The target is an iron (metal) dependent repressor of the DtxR family from Sharpea, shown here as a sequence that may be one domain of the protein: MEERHLTESEEDYLESVLMITKEKGVCHSVDIVNHLQHRKSSVSVALSKLEEKGYLRKEGRDIILSDAGMKAAMHVYERHLFFKNTLMELGIDENQAEEEACAIEHDISDDTFRRIQARVQELRGEQ
The starting binder is a nanobody, with residues numbered sequentially along the chain: QVQLVESGGGLVQPGGSLRLSCAASGSISKYLAIGWYRQAPGKQRELVAHILGRVNTFYADSVKGRFTISRDNAKNTVYLQMNSLKPEDTAVYYCNEVRPRGYGDDDYVSEEYSSWGQGTQVTVSS

The predicted pose of the binder on its target:
């Protein structure tokens, strides 16, 4: 795969920046440390690599998604919420649904996700 | 259930300023990604700026340095401050949730923003 594809770890970081920003209004590295339970040094390295790749920038302590970073983060977040909510709708408890959604969201192609999403919407609309 | 209502447009001379408001009615998630778009006659609607949270902003190249987007969560309002206005900024301006190009719009979580409002007209003429 070419470098423009994000690793699971990179996607988790971008999604975390999005989620923290949505919740708190701004994202700092300590928020990511607390959210992902990763070491400060690991978070620092990951953020620097994502900045180098053009997915985010640092403005003082603020971590700002670029346009590309927002698109990537929202893509992962959309998949996460879709799978988590669908699993919970099937009766899976929230903690398990969260864990399994995270595992699924990185490994499924966009085409496959869109087909699943469309089918689920069709079934919900008919019921 | 949440609607976004645009206001603040008007007629202004080149070089002038206007401040647009995007007021949310009803309860919303904390920090939706909200964008300002514009549509000139005969052209497609284009994204002008967006904001996520309080500080995560993006601007189209045509407006960088002249426009500033901001959010006041206490008032449930997103603003677009437009300075140094040019005739080419003449358009109807709309606010809506930002949806990235290339993703489907079948968002099971964000059904609160379903359609475009009436917009607010900005006219820049000498």
């Amino acid at each position: 795969m070419e470098e423009r594809h994000l690793t699971e770890s990179e996607e988790d970081y971008l999604e975390s920046v999005l989620m923290i920003t949505k919740e708190k209004g701004v994202c700092h590295s300590v928020d990511i440390v607390n959210h992902l339970q990763h070491r400060k040094s690991s978070v620092s390295v990951a953020l620097s690599k994502l900045e180098e790749k053009g997915y985010l920038r640092k403005e003082g302590r603020d971590i700002i998604l670029s346009d590309a970073g927002m698109k990537a983060a929202m893509h992962v977040y959309e998949r996460h919420l879709f799978f988590k909510n669908t699993l919970m709708e099937l009766g899976i408890d929230e903690n398990q649904a969260e864990e399994e959604a995270c595992a699924i969201e990185h490994d499924i192609s966009d085409d496959t996700f869109r087909r699943i999403q469309a089918r689920v919407q069709e079934l919900r609309g008919e019921q | 259930q949440v609607q976004l209502v645009e206001s603040g447009g008007g007629l202004v001379q080149p070089g002038g300023s206007l401040r647009l408001s995007c007021a949310a009615s009803g309860s919303i998630s904390k920090y939706l990604a909200i964008g300002w778009y514009r549509q000139a006659p005969g052209k497609q609607r284009e994204l002008v700026a967006h904001i996520l949270g309080r500080v995560n902003t993006f601007y189209a190249d045509s407006v960088k340095g002249r426009f500033t987007i901001s959010r006041d969560n206490a008032k449930n309002t997103v603003y677009l401050q437009m300075n140094s206005l040019k005739p080419e900024d003449t358009a109807v301006y709309y606010c809506n949730e930002v949806r990235p190009r290339g993703y489907g719009d079948d968002d099971y979580v964000s059904e609160e923003y379903s359609s475009w409002g009436q917009g607010t007209q900005v006219t820049v003429s000498s």
Every structure and every binding effect described here is computed, and none has been measured in a laboratory.

The first round puts isoleucine in place of Leu52 and phenylalanine in place of Tyr103. The pair is predicted to be badly damaging, and the starting design remains the current lead. Leu52, in CDR2, packs against the target's Leu18, Thr21 and Lys22, while Tyr103, in CDR3, lies against its Lys71 and His75. With both edits the model no longer settles on a confident placement, so no new contacts can be read. Both replacements are conservative, and the old contacts do not explain so large a loss.

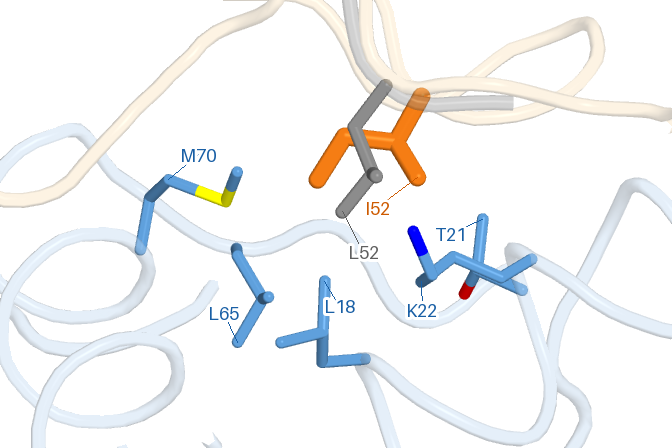
Isoleucine in place of Leu52, with the old side chain in gray, the new one in orange and the target's Leu18, Thr21, Lys22, Leu65 and Met70 in blue. These views use one predicted model apiece and draw its polar contacts as dashes; the description keeps to bonds found in a majority of the models.

The next round combines asparagine in place of Tyr31, aspartate in place of Tyr103 and phenylalanine in place of Tyr108. By the score the result is level with the current lead, which is kept. Tyr31, in CDR1, packs on the target's Lys22, Glu23, Lys24 and Gly25; Asn31 touches only Lys22 but hydrogen-bonds to the backbone of Lys22 and Glu23. In CDR3, Asp103 gives up the tyrosine's packing and sits near the target's Asp110, a like charge, whereas Phe108 gains contact with Asp67, Met70 and Lys71. Gains and losses may roughly cancel.

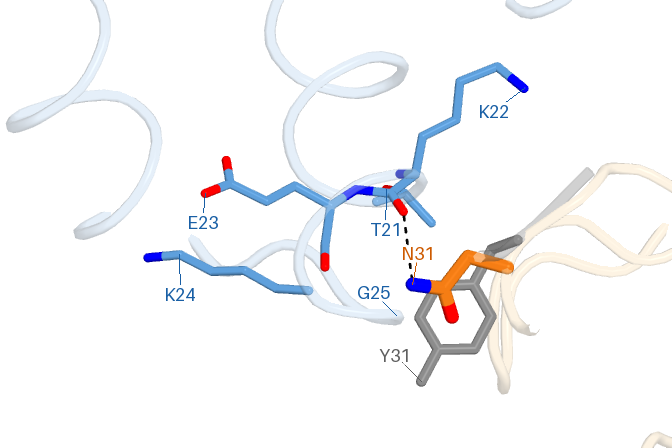
Asparagine in place of Tyr31, drawn with the target's Thr21, Lys22, Glu23, Lys24 and Gly25.

Two CDR2 edits follow: valine in place of Leu52 and glutamine in place of Asn56. Together they are predicted to boost binding by a large margin, and this design becomes the current lead. Val52 keeps the packing on the target's Leu18, Thr21 and Lys22. Gln56 keeps the hydrogen bond to the backbone of Leu65 and the contacts with Ile64 and Leu65, and adds Met70, perhaps because its side chain is longer. The binder also shifts: Leu32 now reaches Leu18, Lys22 and Met74, while Tyr31 loses most of its packing. The gain belongs to the pair, since neither edit is tested alone.

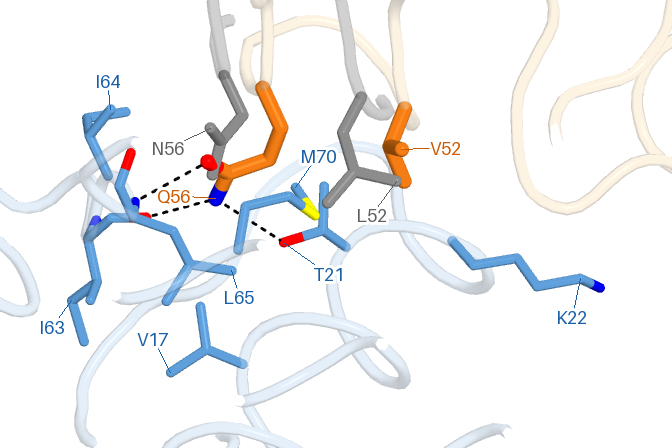
Valine in place of Leu52 and glutamine in place of Asn56, drawn with the target's Val17, Thr21, Lys22, Ile63, Ile64, Leu65 and Met70.

Asparagine in place of Phe58, glutamate in place of Arg101 and glutamate in place of Asp106 make up the next round. The modelled interface plainly improves, and the three edits are carried forward. Phe58, in CDR2, packs on the target's Asp67; Asn58 hydrogen-bonds to that aspartate and packs on Met70, and a polar side chain plausibly suits an acidic neighbor better than a phenyl ring. In CDR3, Glu101 still packs on the target's Glu78 but loses the arginine's hydrogen bond to Gln121. Residue 106 has no steady target contact before or after. The binder's Asp61 also comes near Asp67, a like charge. How much each edit contributes stays open.

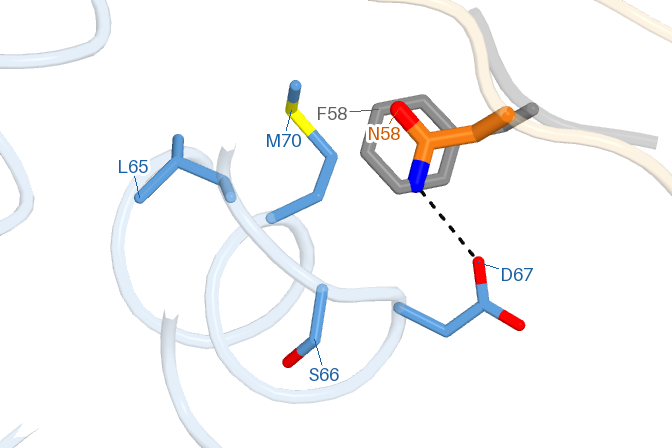
Asparagine in place of Phe58, drawn with the target's Leu65, Ser66, Asp67 and Met70.

Phenylalanine in place of Tyr31, arginine in place of Pro100 and leucine in place of Gly102 are then tried together. The combination is far inferior by the score, and the current lead stands. Pro100 is the main contact among the three, packing on the target's Met74, Tyr77 and Glu78; Tyr31 only grazes Lys22 at this stage, and Gly102 only grazes Glu78. The edited binder has no reliable modelled placement, so the contacts cannot show which change does the harm.

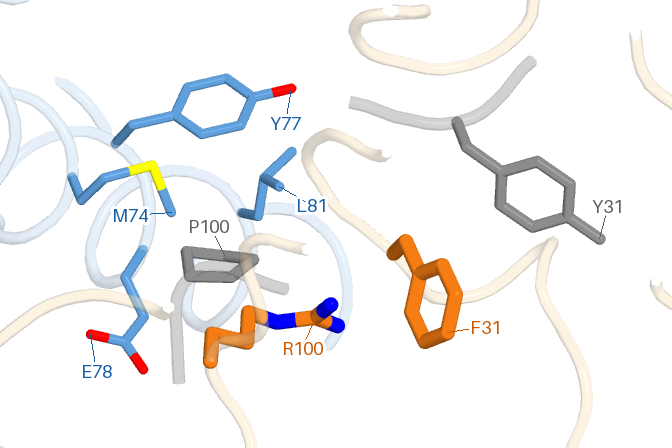
Arginine in place of Pro100 and phenylalanine in place of Tyr31, drawn with the target's Met74, Tyr77, Glu78 and Leu81.

Phenylalanine in place of Leu32 and lysine in place of Asn58 come next. Binding is predicted to diminish sharply, so neither edit is kept. Leu32, in CDR1, packs on the target's Leu18, Lys22, Met74 and Tyr77; Phe32 exchanges Lys22 for Met70. Lys58 forms a salt bridge with Asp67 in place of the asparagine's hydrogen bond, but no longer packs on Met70. Meanwhile Val52 loses Leu18 and Thr21. The larger ring at position 32 may be pushing the neighboring loop away, and the new salt bridge evidently does not make up for the losses.

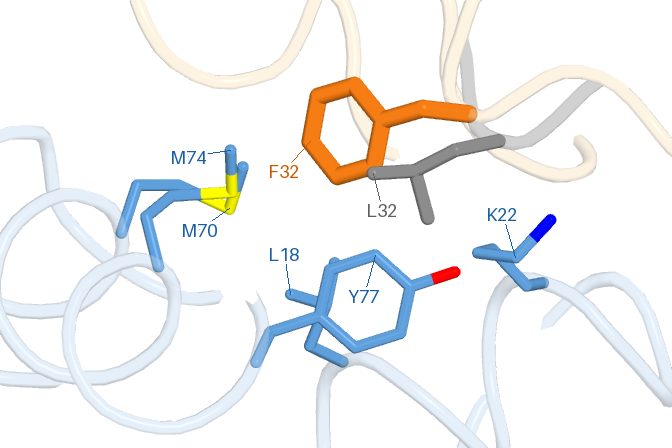
Phenylalanine in place of Leu32, drawn with the target's Leu18, Lys22, Met70, Met74 and Tyr77.

A round with tyrosine in place of Val52 and tyrosine in place of Arg54 is predicted to be severely damaging, and the lead does not change. Val52 packs on the target's Leu18, Thr21 and Lys22, and Arg54, also in CDR2, packs on Gly25 and shares a backbone-to-backbone hydrogen bond with it. The model finds no dependable placement for the double variant. Tyrosine is much bulkier than valine, so crowding at position 52 is one possible cause.

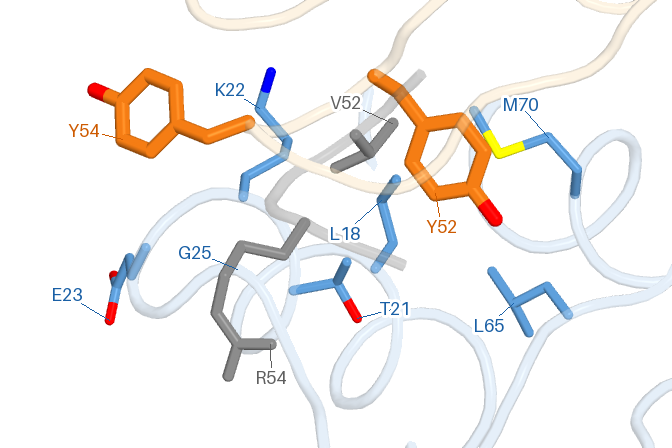
Tyrosine in place of Val52 and tyrosine in place of Arg54, drawn with the target's Leu18, Thr21, Lys22, Glu23, Gly25, Leu65 and Met70.

With histidine in place of Tyr59 and phenylalanine in place of Tyr103, the modelled interface deteriorates greatly, and the current lead is retained. Tyr59, at the end of CDR2, makes only slight contact with the target's Asp67, but Tyr103 packs on Met70, Lys71 and Met74. Here the binder moves to a different pose in which neither new side chain holds a steady target contact, and Val55 loses Ile64 while Asn58 loses Met70. The contacts record the displacement without showing which edit causes it.

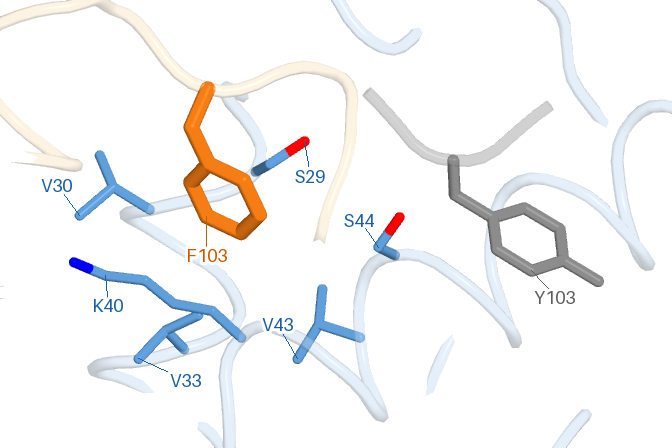
Phenylalanine in place of Tyr103, with the old binder laid onto the new pose and the target's Ser29, Val30, Val33, Lys40, Val43 and Ser44 drawn.

Lysine in place of Arg54 and isoleucine in place of Val55 are both modest changes within CDR2, yet the pair is far inferior by the score and is dropped. Arg54 holds its place beside the target's Gly25, and Val55 packs on Val26 and Ile64. No confident placement emerges for the variant. Lysine preserves the positive charge, so if that edit is at fault, charge alone is probably not what position 54 supplies.

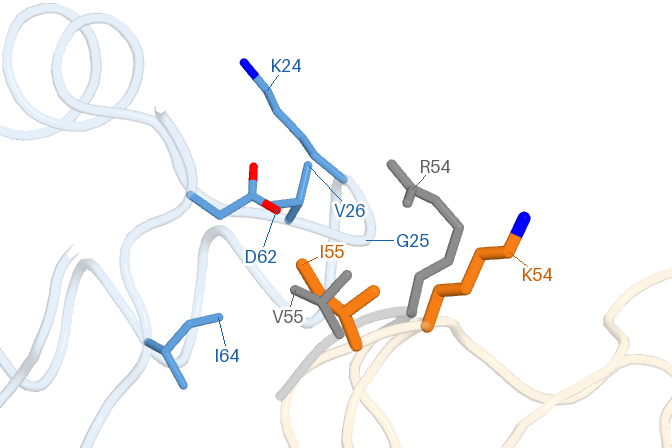
Isoleucine in place of Val55 and lysine in place of Arg54, with the variant laid onto the earlier design's pose and the target's Lys24, Gly25, Val26, Asp62 and Ile64 drawn.

Tryptophan in place of Leu32 and glutamate in place of Tyr103 are predicted to diminish binding heavily, leaving the lead as it was. Leu32 packs on the target's Leu18, Lys22, Met74 and Tyr77, and Tyr103 on Met70, Lys71 and Met74. Neither replacement can be placed with confidence. Tryptophan is larger still than phenylalanine, so too much bulk at position 32 is again a reasonable suspicion, though Glu103 may share the blame.

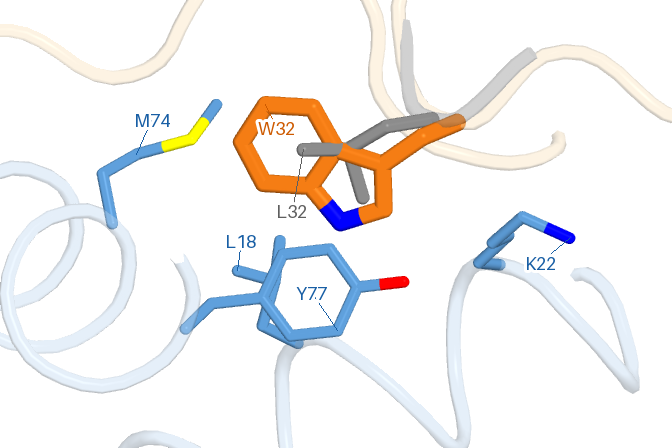
Tryptophan in place of Leu32, with the variant laid onto the earlier design's pose and the target's Leu18, Lys22, Met74 and Tyr77 drawn.

The following round places valine in place of Gly53 and arginine in place of Gln56. It is predicted to be strongly damaging and is not carried forward. Gly53 passes close to the target's Thr21 and Gly25 with only light contact, while Gln56 hydrogen-bonds to the backbone of Leu65 and packs on Leu65 and Met70. The variant yields no trustworthy pose. Valine adds bulk where glycine has no side chain, which may leave too little room, but the arginine cannot be cleared.

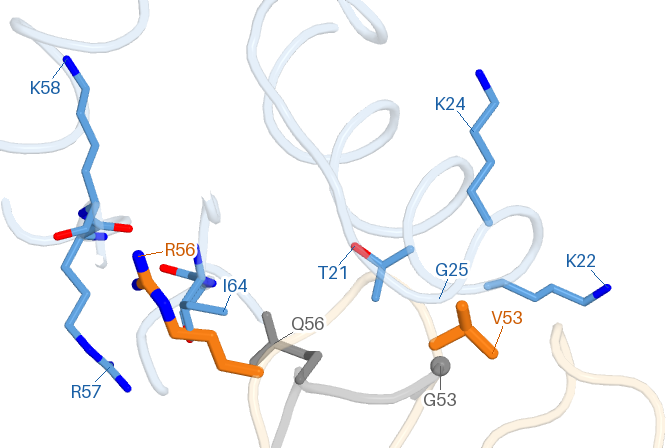
Arginine in place of Gln56 and valine in place of Gly53, with the variant laid onto the earlier design's pose and the target's Thr21, Lys22, Lys24, Gly25, Arg57, Lys58, Ile64 and Leu65 drawn.

Glutamine in place of Lys30, isoleucine in place of Pro100 and asparagine in place of Glu101 are tested as a set. The set is inferior by a wide margin, and the lead survives. Lys30, in CDR1, has little to lose, as it only brushes the target's Lys22. Ile100 keeps Met74 but gives up Tyr77 and Glu78, and Asn101 touches Glu78, Arg114 and Gln117 only faintly. The pose shifts as well, costing Tyr103 its contacts with Met70 and Lys71. Weaker CDR3 packing fits the poor result, without singling out one edit.

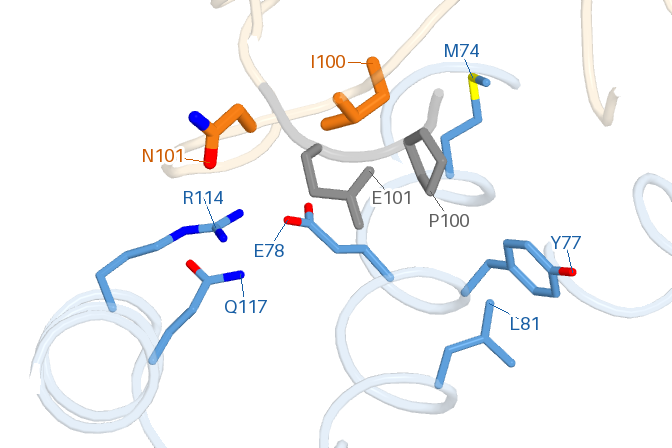
Isoleucine in place of Pro100 and asparagine in place of Glu101, drawn with the target's Met74, Tyr77, Glu78, Leu81, Arg114 and Gln117.

Tyrosine in place of Arg54 returns, now with leucine in place of Pro100 and alanine in place of Gly104. This too is predicted to be highly damaging, and the current lead is unchanged. Arg54 and Pro100 both make substantial contacts, at the target's Gly25 and at Met74, Tyr77 and Glu78 respectively, whereas Gly104 barely meets Lys71. The model offers no firm placement, and the cause cannot be narrowed to one position.

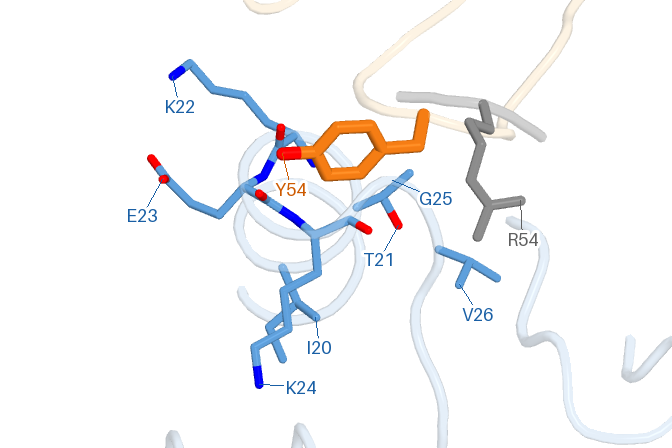
Tyrosine in place of Arg54, with the variant laid onto the earlier design's pose and the target's Ile20, Thr21, Lys22, Glu23, Lys24, Gly25 and Val26 drawn.

Serine in place of Val52 and histidine in place of Tyr59 make a pair that is far inferior by the score, and it is set aside. Val52 rests on the target's Leu18, Thr21 and Lys22; Tyr59 lies at the edge, near Asp67. No confident pose replaces the old one. Serine is small and polar, so it probably gives up much of the nonpolar contact that valine offers Leu18.

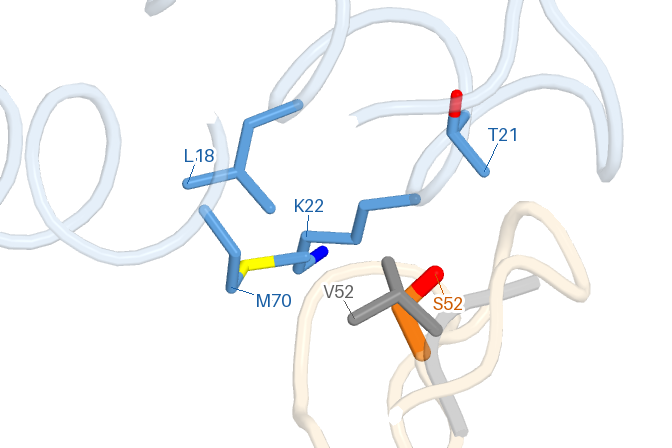
Serine in place of Val52, with the variant laid onto the earlier design's pose and the target's Leu18, Thr21, Lys22 and Met70 drawn.

Alanine in place of Leu32 and arginine in place of Glu101 are predicted to be clearly advantageous, and the design carrying them becomes the current lead. Ala32 has no steady target contact, so the leucine's packing on Leu18, Lys22, Met74 and Tyr77 is given up. Tyr31, however, regains Lys22, Glu23 and Lys24. Arg101, the residue present at the start, packs on the target's Glu78, as Glu101 does, but now with opposite rather than like charge, a likely help. The two edits are not separated.

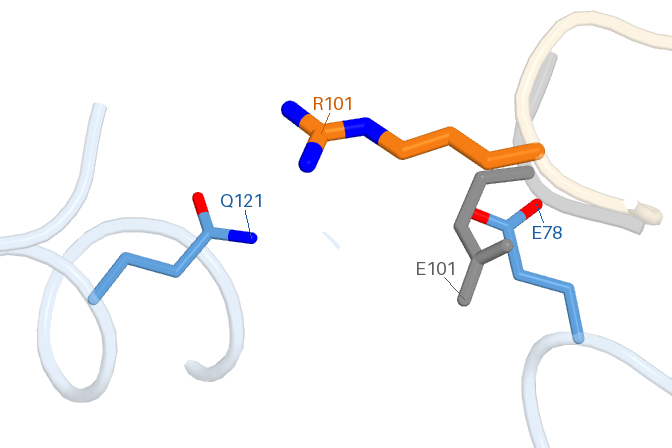
Arginine in place of Glu101, drawn with the target's Glu78 and Gln121.

Histidine in place of Arg54 and alanine in place of Tyr59 cause the modelled interface to deteriorate drastically, and the lead is kept. In this lead Arg54 does more than before: its side chain hydrogen-bonds to the backbone of the target's Lys24, and it packs on Gly25 and Val26. Tyr59 still makes only marginal contact with Asp67. The variant has no confident pose. Histidine is shorter than arginine and may not reproduce its contacts.

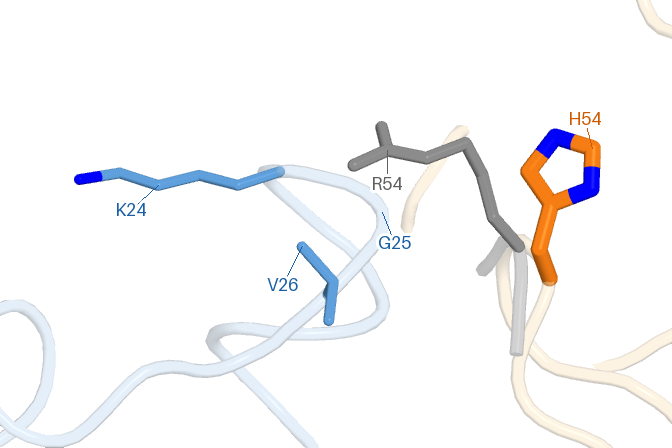
Histidine in place of Arg54, with the variant laid onto the earlier design's pose and the target's Lys24, Gly25 and Val26 drawn.

Serine in place of Arg54 and tryptophan in place of Arg101 are likewise predicted to diminish binding severely, and neither is adopted. Arg54 makes the same contacts with Lys24, Gly25 and Val26, and Arg101 packs on Glu78. Again the model commits to no placement. Serine is too short to replace much of the arginine's packing, though the loss of positive charge beside Glu78 could also matter.

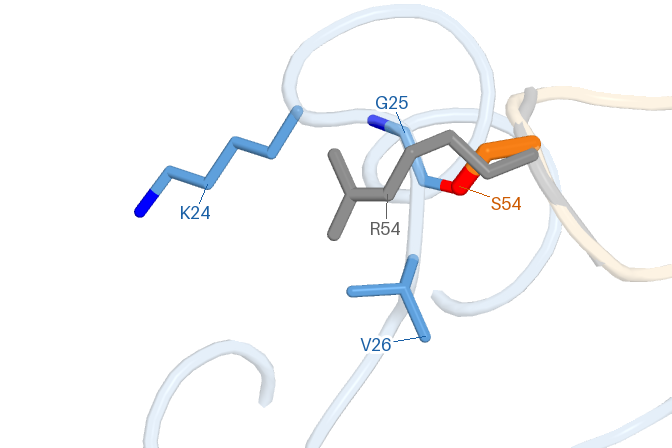
Serine in place of Arg54, with the variant laid onto the earlier design's pose and the target's Lys24, Gly25 and Val26 drawn.

The best design overall is therefore the one with Ala32 and Arg101, predicted to be far superior to the starting nanobody. It differs from the start by Ala32, Val52, Gln56, Asn58 and Glu106: QVQLVESGGGLVQPGGSLRLSCAASGSISKYAAIGWYRQAPGKQRELVAHIVGRVQTNYADSVKGRFTISRDNAKNTVYLQMNSLKPEDTAVYYCNEVRPRGYGDEDYVSEEYSSWGQGTQVTVSS

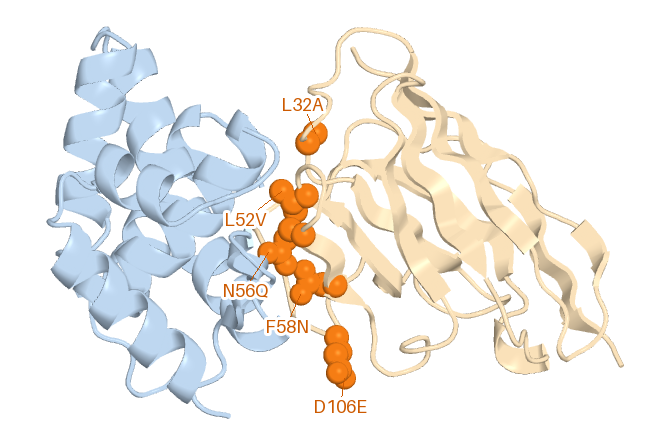
The whole final complex, with the target in pale blue, the binder in pale orange and the side chains that differ from the start as orange spheres.

What the predictions favor for this target is a CDR2 that fits closely, supported by CDR1 and CDR3. At position 52 they favor valine, a compact nonpolar residue against Leu18, Thr21 and Lys22; isoleucine, tyrosine and serine all appear in failing pairs. Position 54 favors arginine beside Lys24, Gly25 and Val26: tyrosine, lysine, histidine and serine each accompany a large predicted loss, always with a second edit present. Gln56 suits the backbone of Leu65, Val55 suits Val26 and Ile64, and a polar, uncharged Asn58 suits Asp67.

In CDR1, Tyr31 lies along Lys22 to Gly25, and a small residue at position 32 appears safer than a large aromatic one. In CDR3, proline at position 100 and tyrosine at 103 are worth keeping near Met70, Met74 and Tyr77, although Asp103 once comes out even. Arginine at 101 makes chemical sense opposite Glu78, but glutamate there also belongs to an improving set, so that preference is tentative. Added bulk at Gly53 and changes to Tyr59 are best avoided, with the same caution: the edits are tested in company, and the predictions rarely show which one decides the outcome.